The nanobody covered a patch of bacterial D-alanyl-D-alanine carboxypeptidase where strands and their connecting loop lay beside the end of a helix. This surface mixed aliphatic and aromatic side chains with glutamates, a glutamine and exposed backbone. All structures and binding outcomes described here were computed, not measured.

Target sequence: MTLAQALQNSSAPPDILATQTLIELEFWNFSGEIQSGFLVAHRELETEIRAIFADVLVAQFPIFQMLPVSEFRWSDGVSMAQNNTSAFNYRRKVGKTALSYHATGRAIDINPRQNPYICGDLVLPPGAFYNSETPGTLTENGAVVRAFESRGWVWGGRWQQIQDFHHFEKPAG

Starting nanobody: QLQLVESGGGLVQAGGSMRLSCAASRNIRNYLIGWHRQAPGKQRELVAKIALSVTVYADSVKGRFTISRDNTKNTVYLQMNSLKVEDTAVYYCAANRPILGEEYWGQGTQVTVSS

This is the structural model for those sequences.
């Protein structure tokens, strides 16, 4: 897969697209096999993303799949429903007019079906359930959360009014 | 069933080097492979582990030991340099496949470091 293929049909401005790079990563899948996948992310984050996912691999944390959101026609809802681990998607925050950190390739979602977005009665993806004992679930003291946070990323699972358990972000400042 | 056989242990003087081998009975690509050690009267401890080319080391061996793998031979190596008397232990190879709950151990090889 090329970067051009991974970005096809994006509505993002050309200057945003120019900041993105394609990152091939290895991960344990839920069948106990090591599988390759792809993230599109801001190029200045590539080195630390590779280091984070090396830590994820050695921690034996399973990931369901890892594909560019273009494979889901840029639909965040479809990507989440199919339990896709993803990064770049030029979109607004859920229920807001402001751009998501995904819109600049500065956020990563991991296993949304194990790690839902929860805001009041709203659960995304629909039917998802958070159970800290289930494989592929992110936890406050887990190796994956530690791998992101030790590198200055913010985990949405610590938020108070919403809890975005699949979400990690690295603001530019 | 995955079988693991360690070899390469023996007696070595402090400051010396030794290489351990862990031969697997089949392909190890989808396993986390680790070296562990148990000194007399001590609990077994992790020394090093590898998945694909990603490696992790115990603090006590960083800079002295190197774990590596040869997928064509289904073998994992532990190169031990600058050996100390406190490295004396039985060294075990282990293989794990996470979601399947699989864990396999070799029978161990003795490493003795004399002053």
């Amino acid at each position: 897969m090329t970067l051009a293929q991974a970005l096809q049909n994006s509505s993002a401005p050309p200057d945003i697209l120019a900041t993105q790079t394609l990152i091939e990563l290895e991960f344990w899948n839920f069948s106990g096999e090591i599988q390759s996948g792809f993230l599109v992310a801001h190029r200045e984050l590539e080195t630390e993303i590779r280091a984070i996912f090396a830590d994820v691999l050695v921690a034996q944390f399973p990931i369901f799949q890892m594909l560019p959101v273009s494979e889901f026609r840029w639909s965040d809802g479809v990507s989440m429903a199919q339990n896709n681990t993803s990064a770049f998607n030029y979109r607004r925050k859920v229920g807001k007019t402001a751009l998501s950190y995904h819109a600049t390739g500065r956020a990563i979602d991991i296993n949304p079906r194990q790690n839902p977005y929860i805001c009041g009665d709203l659960v995304l993806p629909p039917g998802a359930f958070y159970n800290s004992e289930t494989p592929g679930t992110l936890t406050e003291n887990g190796a994956v959360v530690r791998a992101f946070e030790s590198r200055g990323w913010v985990w949405g699972g610590r938020w108070q009014q919403i809890q975005d358990f699949h979400h990690f972000e690295k603001p530019a400042g | 069933q995955l079988q693991l056989v360690e070899s390469g242990g023996g007696l070595v003087q402090a400051g010396g080097s030794m290489r351990l081998s862990c031969a697997a009975s089949r392909n190890i690509r989808n396993y986390l492979i680790g070296w562990h050690r148990q000194a007399p009267g001590k609990q077994r401890e992790l020394v090093a582990k590898i998945a694909l080319s990603v490696t992790v080391y115990a603090d006590s061996v960083k800079g002295r030991f190197t774990i590596s793998r040869d997928n064509t031979k289904n073998t994992v190596y532990l190169q031990m340099n600058s050996l100390k008397v406190e490295d004396t232990a039985v060294y075990y190879c282990a293989a794990n496949r996470p979601i399947l709950g699989e864990e396999y151990w070799g029978q161990g090889t003795q490493v003795t470091v004399s002053s």

Residues are numbered sequentially along each chain, not by an antibody scheme. Of the binder's three recognition loops, CDR1 met target Glu33, Ile34 and Gln60; CDR2 reached from target Glu26 to the helix at Leu57 and Val58; and CDR3 lay over target Trp28, Phe30 and Gly32.

## Trial 1: Positions 52 and 100

Two binder substitutions came together: leucine 52 to arginine and leucine 100 to tyrosine. Leu52 in CDR2 had rested against target Glu26 and Ile34, while Leu100 in CDR3 grazed Ser31 and Gly32. The pair ranked worse than the start. Arg52 formed a salt bridge with target Glu26, but binder Arg29 lost its hydrogen bond to the target's Ile34 backbone. Neither substitution could be blamed alone.

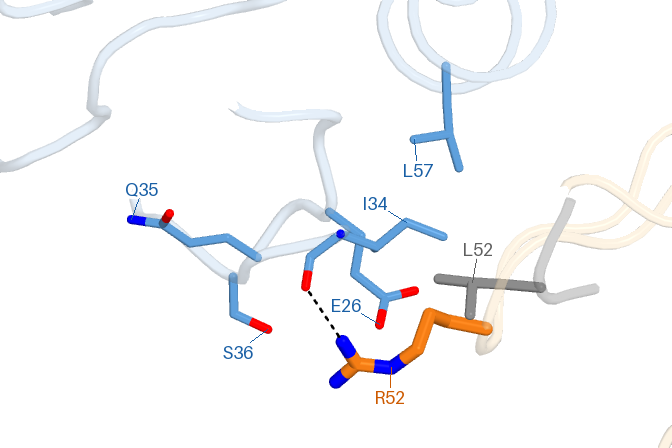
Leucine 52 to arginine near target Glu26 and Ile34, with the old side chain gray, the new orange and target residues blue. Only one of the repeated predictions is pictured each time, with dashes for its possible hydrogen bonds; the text counts only contacts that most of the models share.

## Trial 2: Position 97

In CDR3, arginine 97, which lay against target Gly32, was changed to tyrosine. Predicted affinity decreased sharply from the start. The variant could not be placed reliably on the target, so contacts offered no explanation.

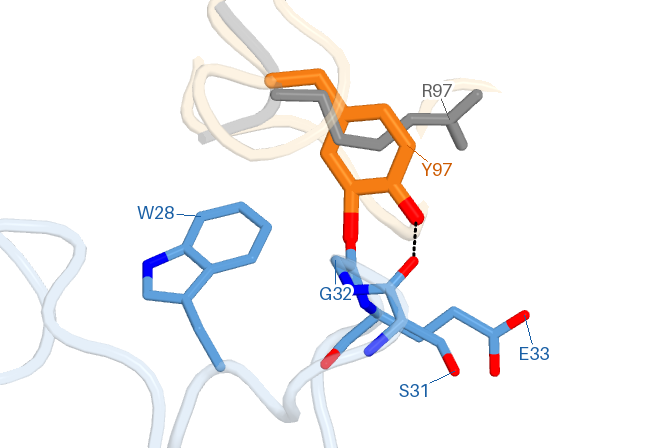
Arginine 97 to tyrosine, with target Trp28 and Gly32.

## Trial 3: Position 96

Asparagine 96 to histidine altered a CDR3 residue that only brushed target Trp28 and Gln60. The variant ranked higher and became the best design so far. His96 made a backbone hydrogen bond to Gln60, and binder Ile99 gained contact with target Gly32, suggesting a better-seated loop.

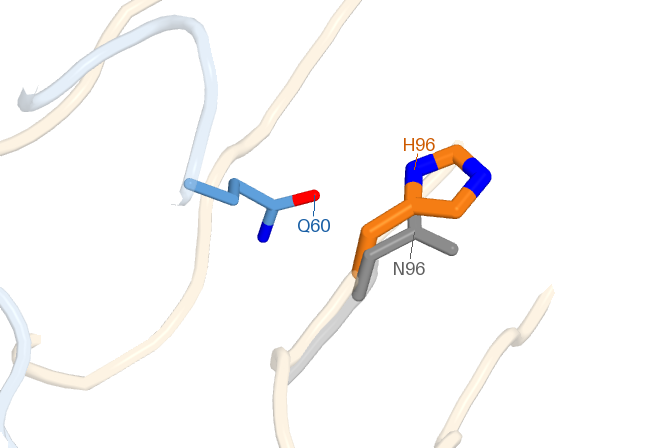
Asparagine 96 to histidine beside target Gln60.

## Trial 4: Position 98

Proline 98 to lysine replaced a CDR3 residue nestled against target Trp28 and Gln60. It was predicted to be helpful and was carried forward with His96. Lys98 kept the Gln60 contact and took over the backbone hydrogen bond from His96, while binder Arg97 settled against Trp28. Unlike proline, lysine has a backbone NH to donate, which may explain the gain.

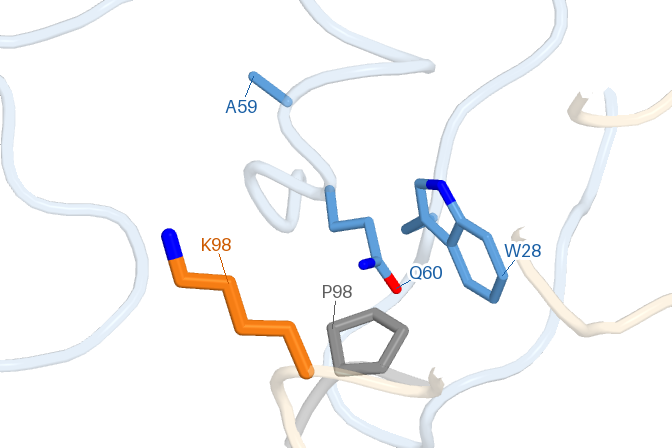
Proline 98 to lysine, with target Trp28, Ala59 and Gln60.

## Trial 5: Positions 30 and 31

CDR1 received asparagine 30 to isoleucine and tyrosine 31 to histidine. Asn30 had touched target Glu33 and hydrogen-bonded to the Ile34 backbone; Tyr31 scarcely reached target Trp28. The variant ranked far below the best design so far. No dependable binding geometry emerged. Isoleucine's side chain cannot hydrogen-bond, a plausible cause, although the two effects were not separated.

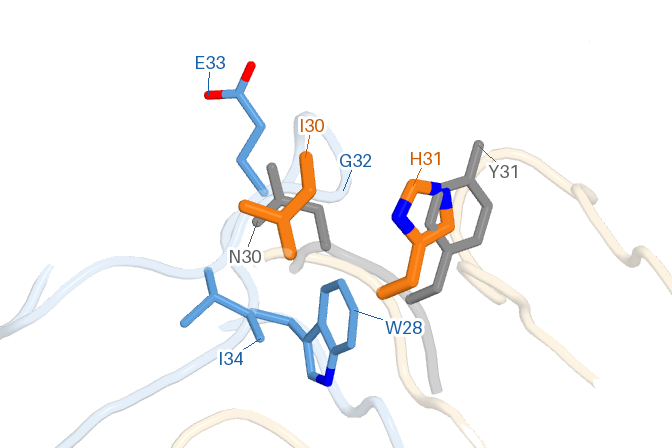
Asparagine 30 to isoleucine and tyrosine 31 to histidine, near target Trp28, Glu33 and Ile34.

## Trial 6: Position 100

Binder leucine 100, by now resting on target Gly32, was changed to aspartate. The result was far inferior by the score. Asp100 held no stable contact, and binder Ile99 came away from target Phe30. A charged group that prefers water may have unsettled this nonpolar stretch of CDR3.

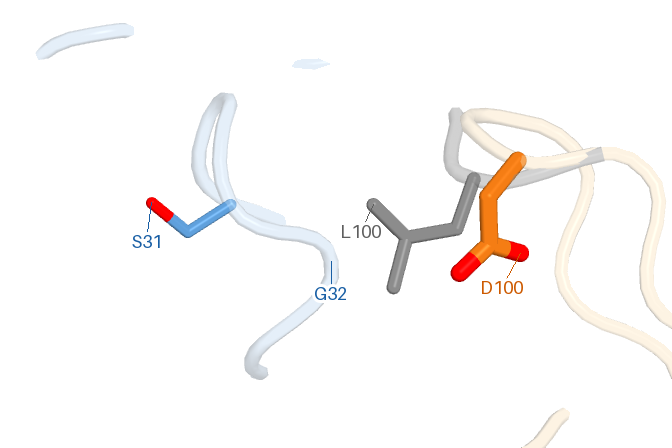
Leucine 100 to aspartate beside target Ser31 and Gly32.

## Trial 7: Position 30

Asparagine 30 to lysine changed the binder residue that met target Glu33 and the Ile34 backbone. Predicted affinity decreased greatly. Lys30 formed a salt bridge with Glu33, but both it and binder Arg29 lacked the earlier hydrogen bonds to Ile34, and binder Ile99 left target Phe30. Charge pairing apparently could not replace that close fit.

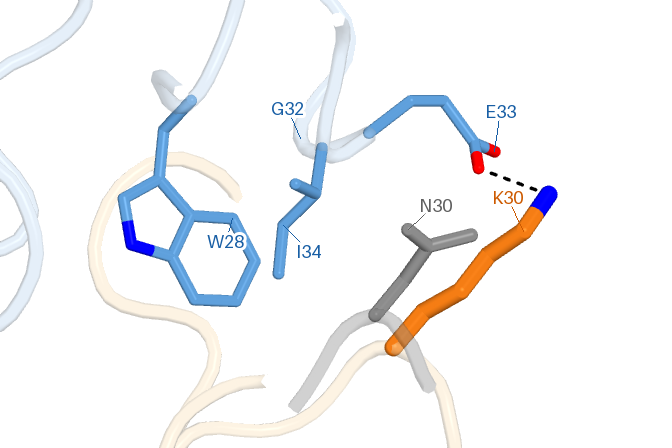
Asparagine 30 to lysine, with target Glu33 and Ile34.

## Trial 8: Position 99

Isoleucine 99 to valine shortened a CDR3 side chain touching target Phe30, Pro62 and Pro135. The substitution was predicted to be harmless, ranking about level, and was not kept. Val99 retained Phe30 and Pro62, so reaching Pro135 probably mattered little.

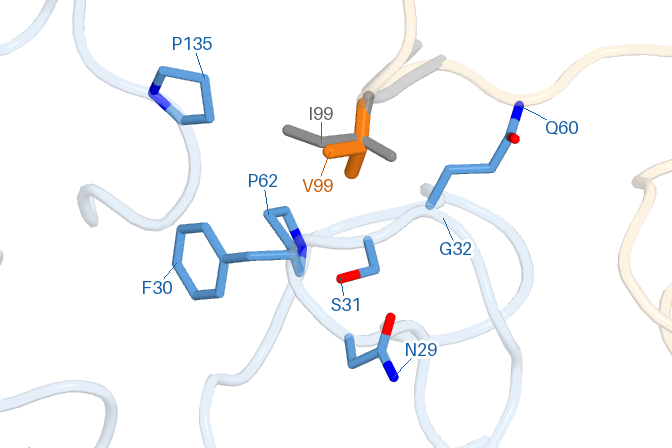
Isoleucine 99 to valine among target Phe30, Pro62 and Pro135.

## Trial 9: Position 96

Histidine 96 to glycine removed a binder side chain that now only skimmed target Trp28 and Gln60. The ranking was essentially unchanged, and His96 stayed. Glycine made similarly faint contact. With binder Lys98 supplying the bond to Gln60, the histidine ring seemed dispensable.

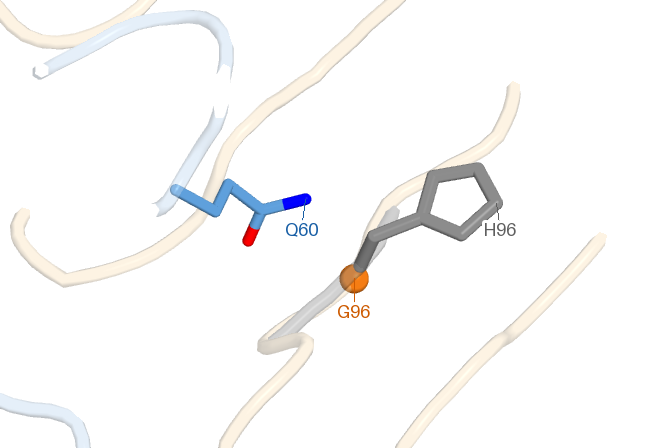
Histidine 96 to glycine near target Gln60.

## Trial 10: Positions 52 and 97

The binder received leucine 52 to asparagine and arginine 97 to threonine. Leu52 had contacted target Glu26 and Ile34, and Arg97 target Trp28. This combination ranked far worse. Asn52 kept both partners and hydrogen-bonded to Glu26, whereas Thr97 hardly reached the target. Lost packing on Trp28 was a possible cause, but neither substitution was tested alone.

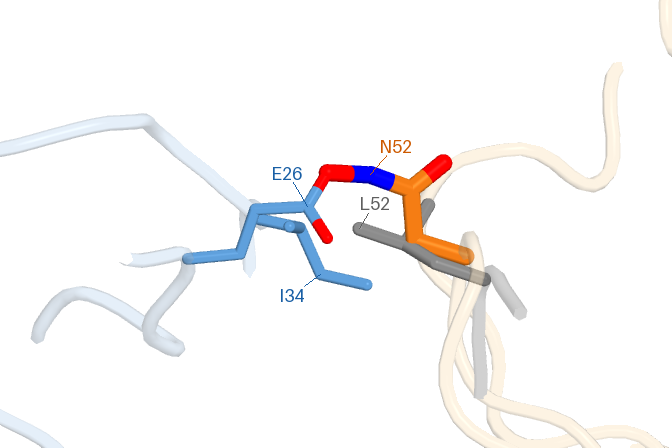
Leucine 52 to asparagine, with target Glu26 and Ile34.

## Trial 11: Position 51

Alanine 51 to methionine lengthened a CDR2 side chain facing target Leu57. The design ranked lower. Met51 additionally reached target Trp28 and Ile34, but binder Leu52 lost Ile34 and binder Val54 lost Leu57. The long side chain probably displaced its neighbours.

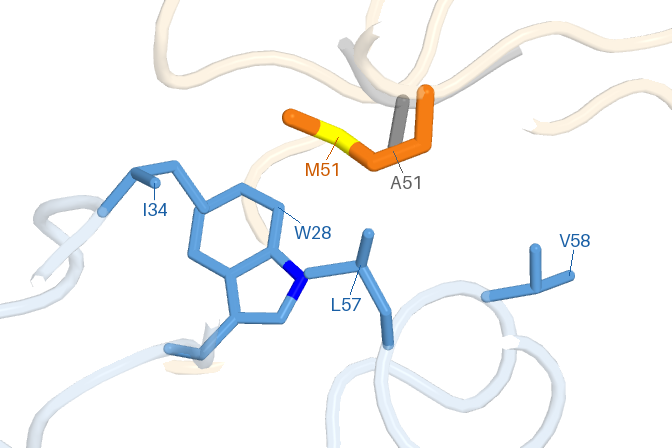
Alanine 51 to methionine among target Trp28, Ile34 and Leu57.

## Trial 12: Position 32

In CDR1, leucine 32, which leaned on target Gln60, was changed to tyrosine. This was predicted to be very harmful. Tyr32 added contacts with target Trp28 and Val58, while binder Ala51, Val54 and Ile99 lost target Leu57, Val58 and Phe30, respectively. The ring seemingly found room at the other loops' expense.

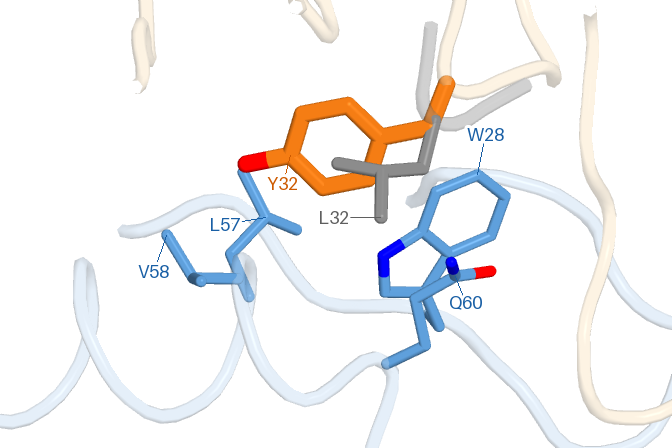
Leucine 32 to tyrosine, with target Trp28, Val58 and Gln60.

## Trial 13: Position 30

Asparagine 30 to threonine exchanged one polar binder residue for another at the contact with target Glu33 and the Ile34 backbone. The variant ranked far lower. Thr30 merely grazed target Trp28 and Ile34, and the hydrogen bonds from binder positions 29 and 30 disappeared. Polarity alone appeared insufficient without the reach and geometry of asparagine's amide.

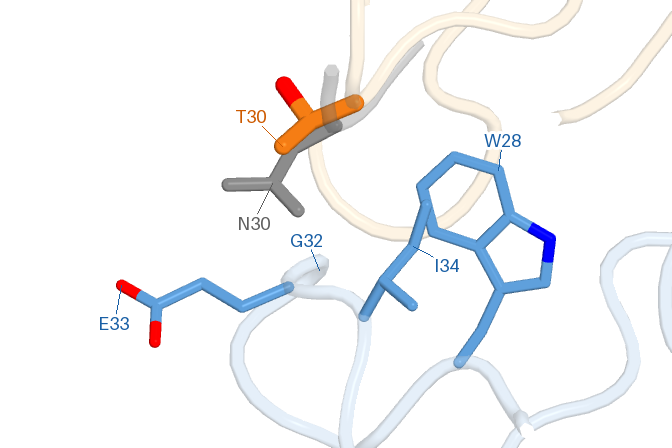
Asparagine 30 to threonine near target Trp28, Glu33 and Ile34.

## Trial 14: Position 32

Leucine 32 to tryptophan enlarged the binder residue lying against target Gln60. A large decrease in predicted affinity followed. Trp32 touched target Trp28, Leu57, Val58 and Gln60 and hydrogen-bonded to the Leu57 backbone, yet binder Ala51 and Val54 lost helix contacts. As with tyrosine, the bulk probably crowded out CDR2.

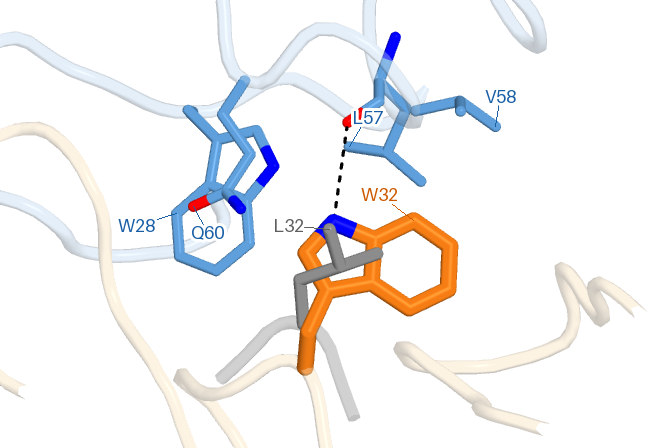
Leucine 32 to tryptophan, with target Trp28, Leu57, Val58 and Gln60.

## Trial 15: Positions 96 and 98

CDR3 received histidine 96 to threonine and lysine 98 to tyrosine. His96 had lightly touched target Trp28 and Gln60, while Lys98 held Gln60 through packing and a backbone hydrogen bond. By the score, the pair was far inferior. Tyr98 preserved both interactions and Thr96 added a hydrogen bond to Gln60, so the contacts did not explain the drop.

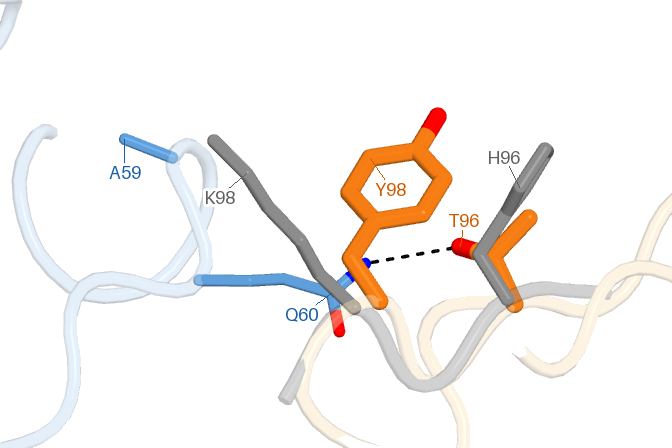
Lysine 98 to tyrosine and histidine 96 to threonine beside target Ala59 and Gln60.

## Trial 16: Positions 51 and 52

In CDR2, alanine 51 to valine accompanied leucine 52 to glycine. Ala51 had touched target Leu57, and Leu52 target Glu26 and Ile34. The variant ranked better than the best design so far, and both substitutions were kept. Val51 contacted target Trp28, Leu57 and Val58. Gly52 made little contact, but binder Ser53 gained hydrogen bonds to Glu26. Valine may have filled a hydrophobic space while glycine let the loop adjust, though their contributions were not separated.

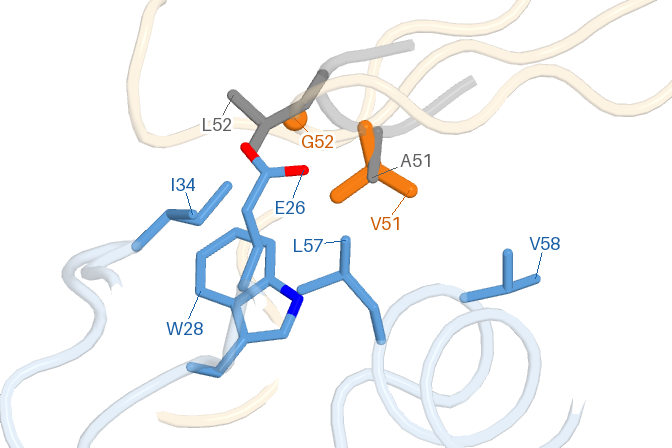
Alanine 51 to valine and leucine 52 to glycine, with target Glu26, Trp28, Leu57 and Val58.

## What the predictions favored

The best design overall carried Val51, Gly52, His96 and Lys98, and ranked far better than the start, with a confidently modelled interface.

Final sequence: QLQLVESGGGLVQAGGSMRLSCAASRNIRNYLIGWHRQAPGKQRELVAKIVGSVTVYADSVKGRFTISRDNTKNTVYLQMNSLKVEDTAVYYCAAHRKILGEEYWGQGTQVTVSS

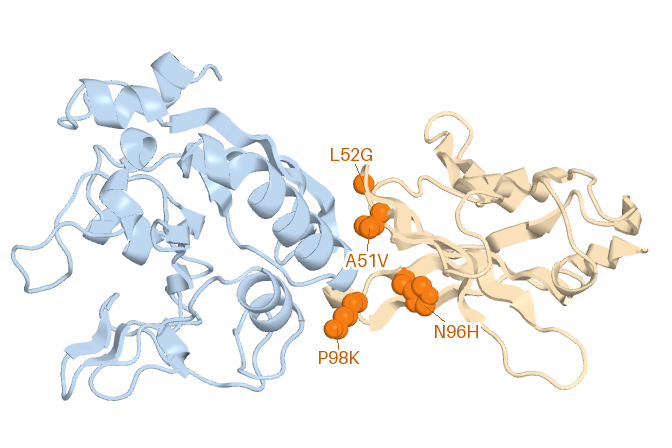
The final complex, with the target pale blue, the binder pale orange and side chains that differ from the start as orange spheres.

In CDR1, the predictions favored asparagine at 30, bonded to the target's Ile34 backbone, and leucine rather than an aromatic ring at 32. In CDR2, they favored compact hydrophobic residues at 51 and 54 against the target helix, with Val51 accompanied by Gly52, and Ser53 bonded to target Glu26. In CDR3, they favored Arg97 against target Trp28 and Gly32, Lys98 with its backbone bonded to target Gln60, and isoleucine or valine at 99 against target Phe30 and Pro62. Binder position 96 tolerated glycine once Lys98 was present.

The predictions disfavored replacing binder Asn30 or Arg97, placing methionine at 51, and putting aspartate at 100. New salt bridges and broader side-chain contacts often came with a lower rank when neighbouring binder residues lost their own hold on the target.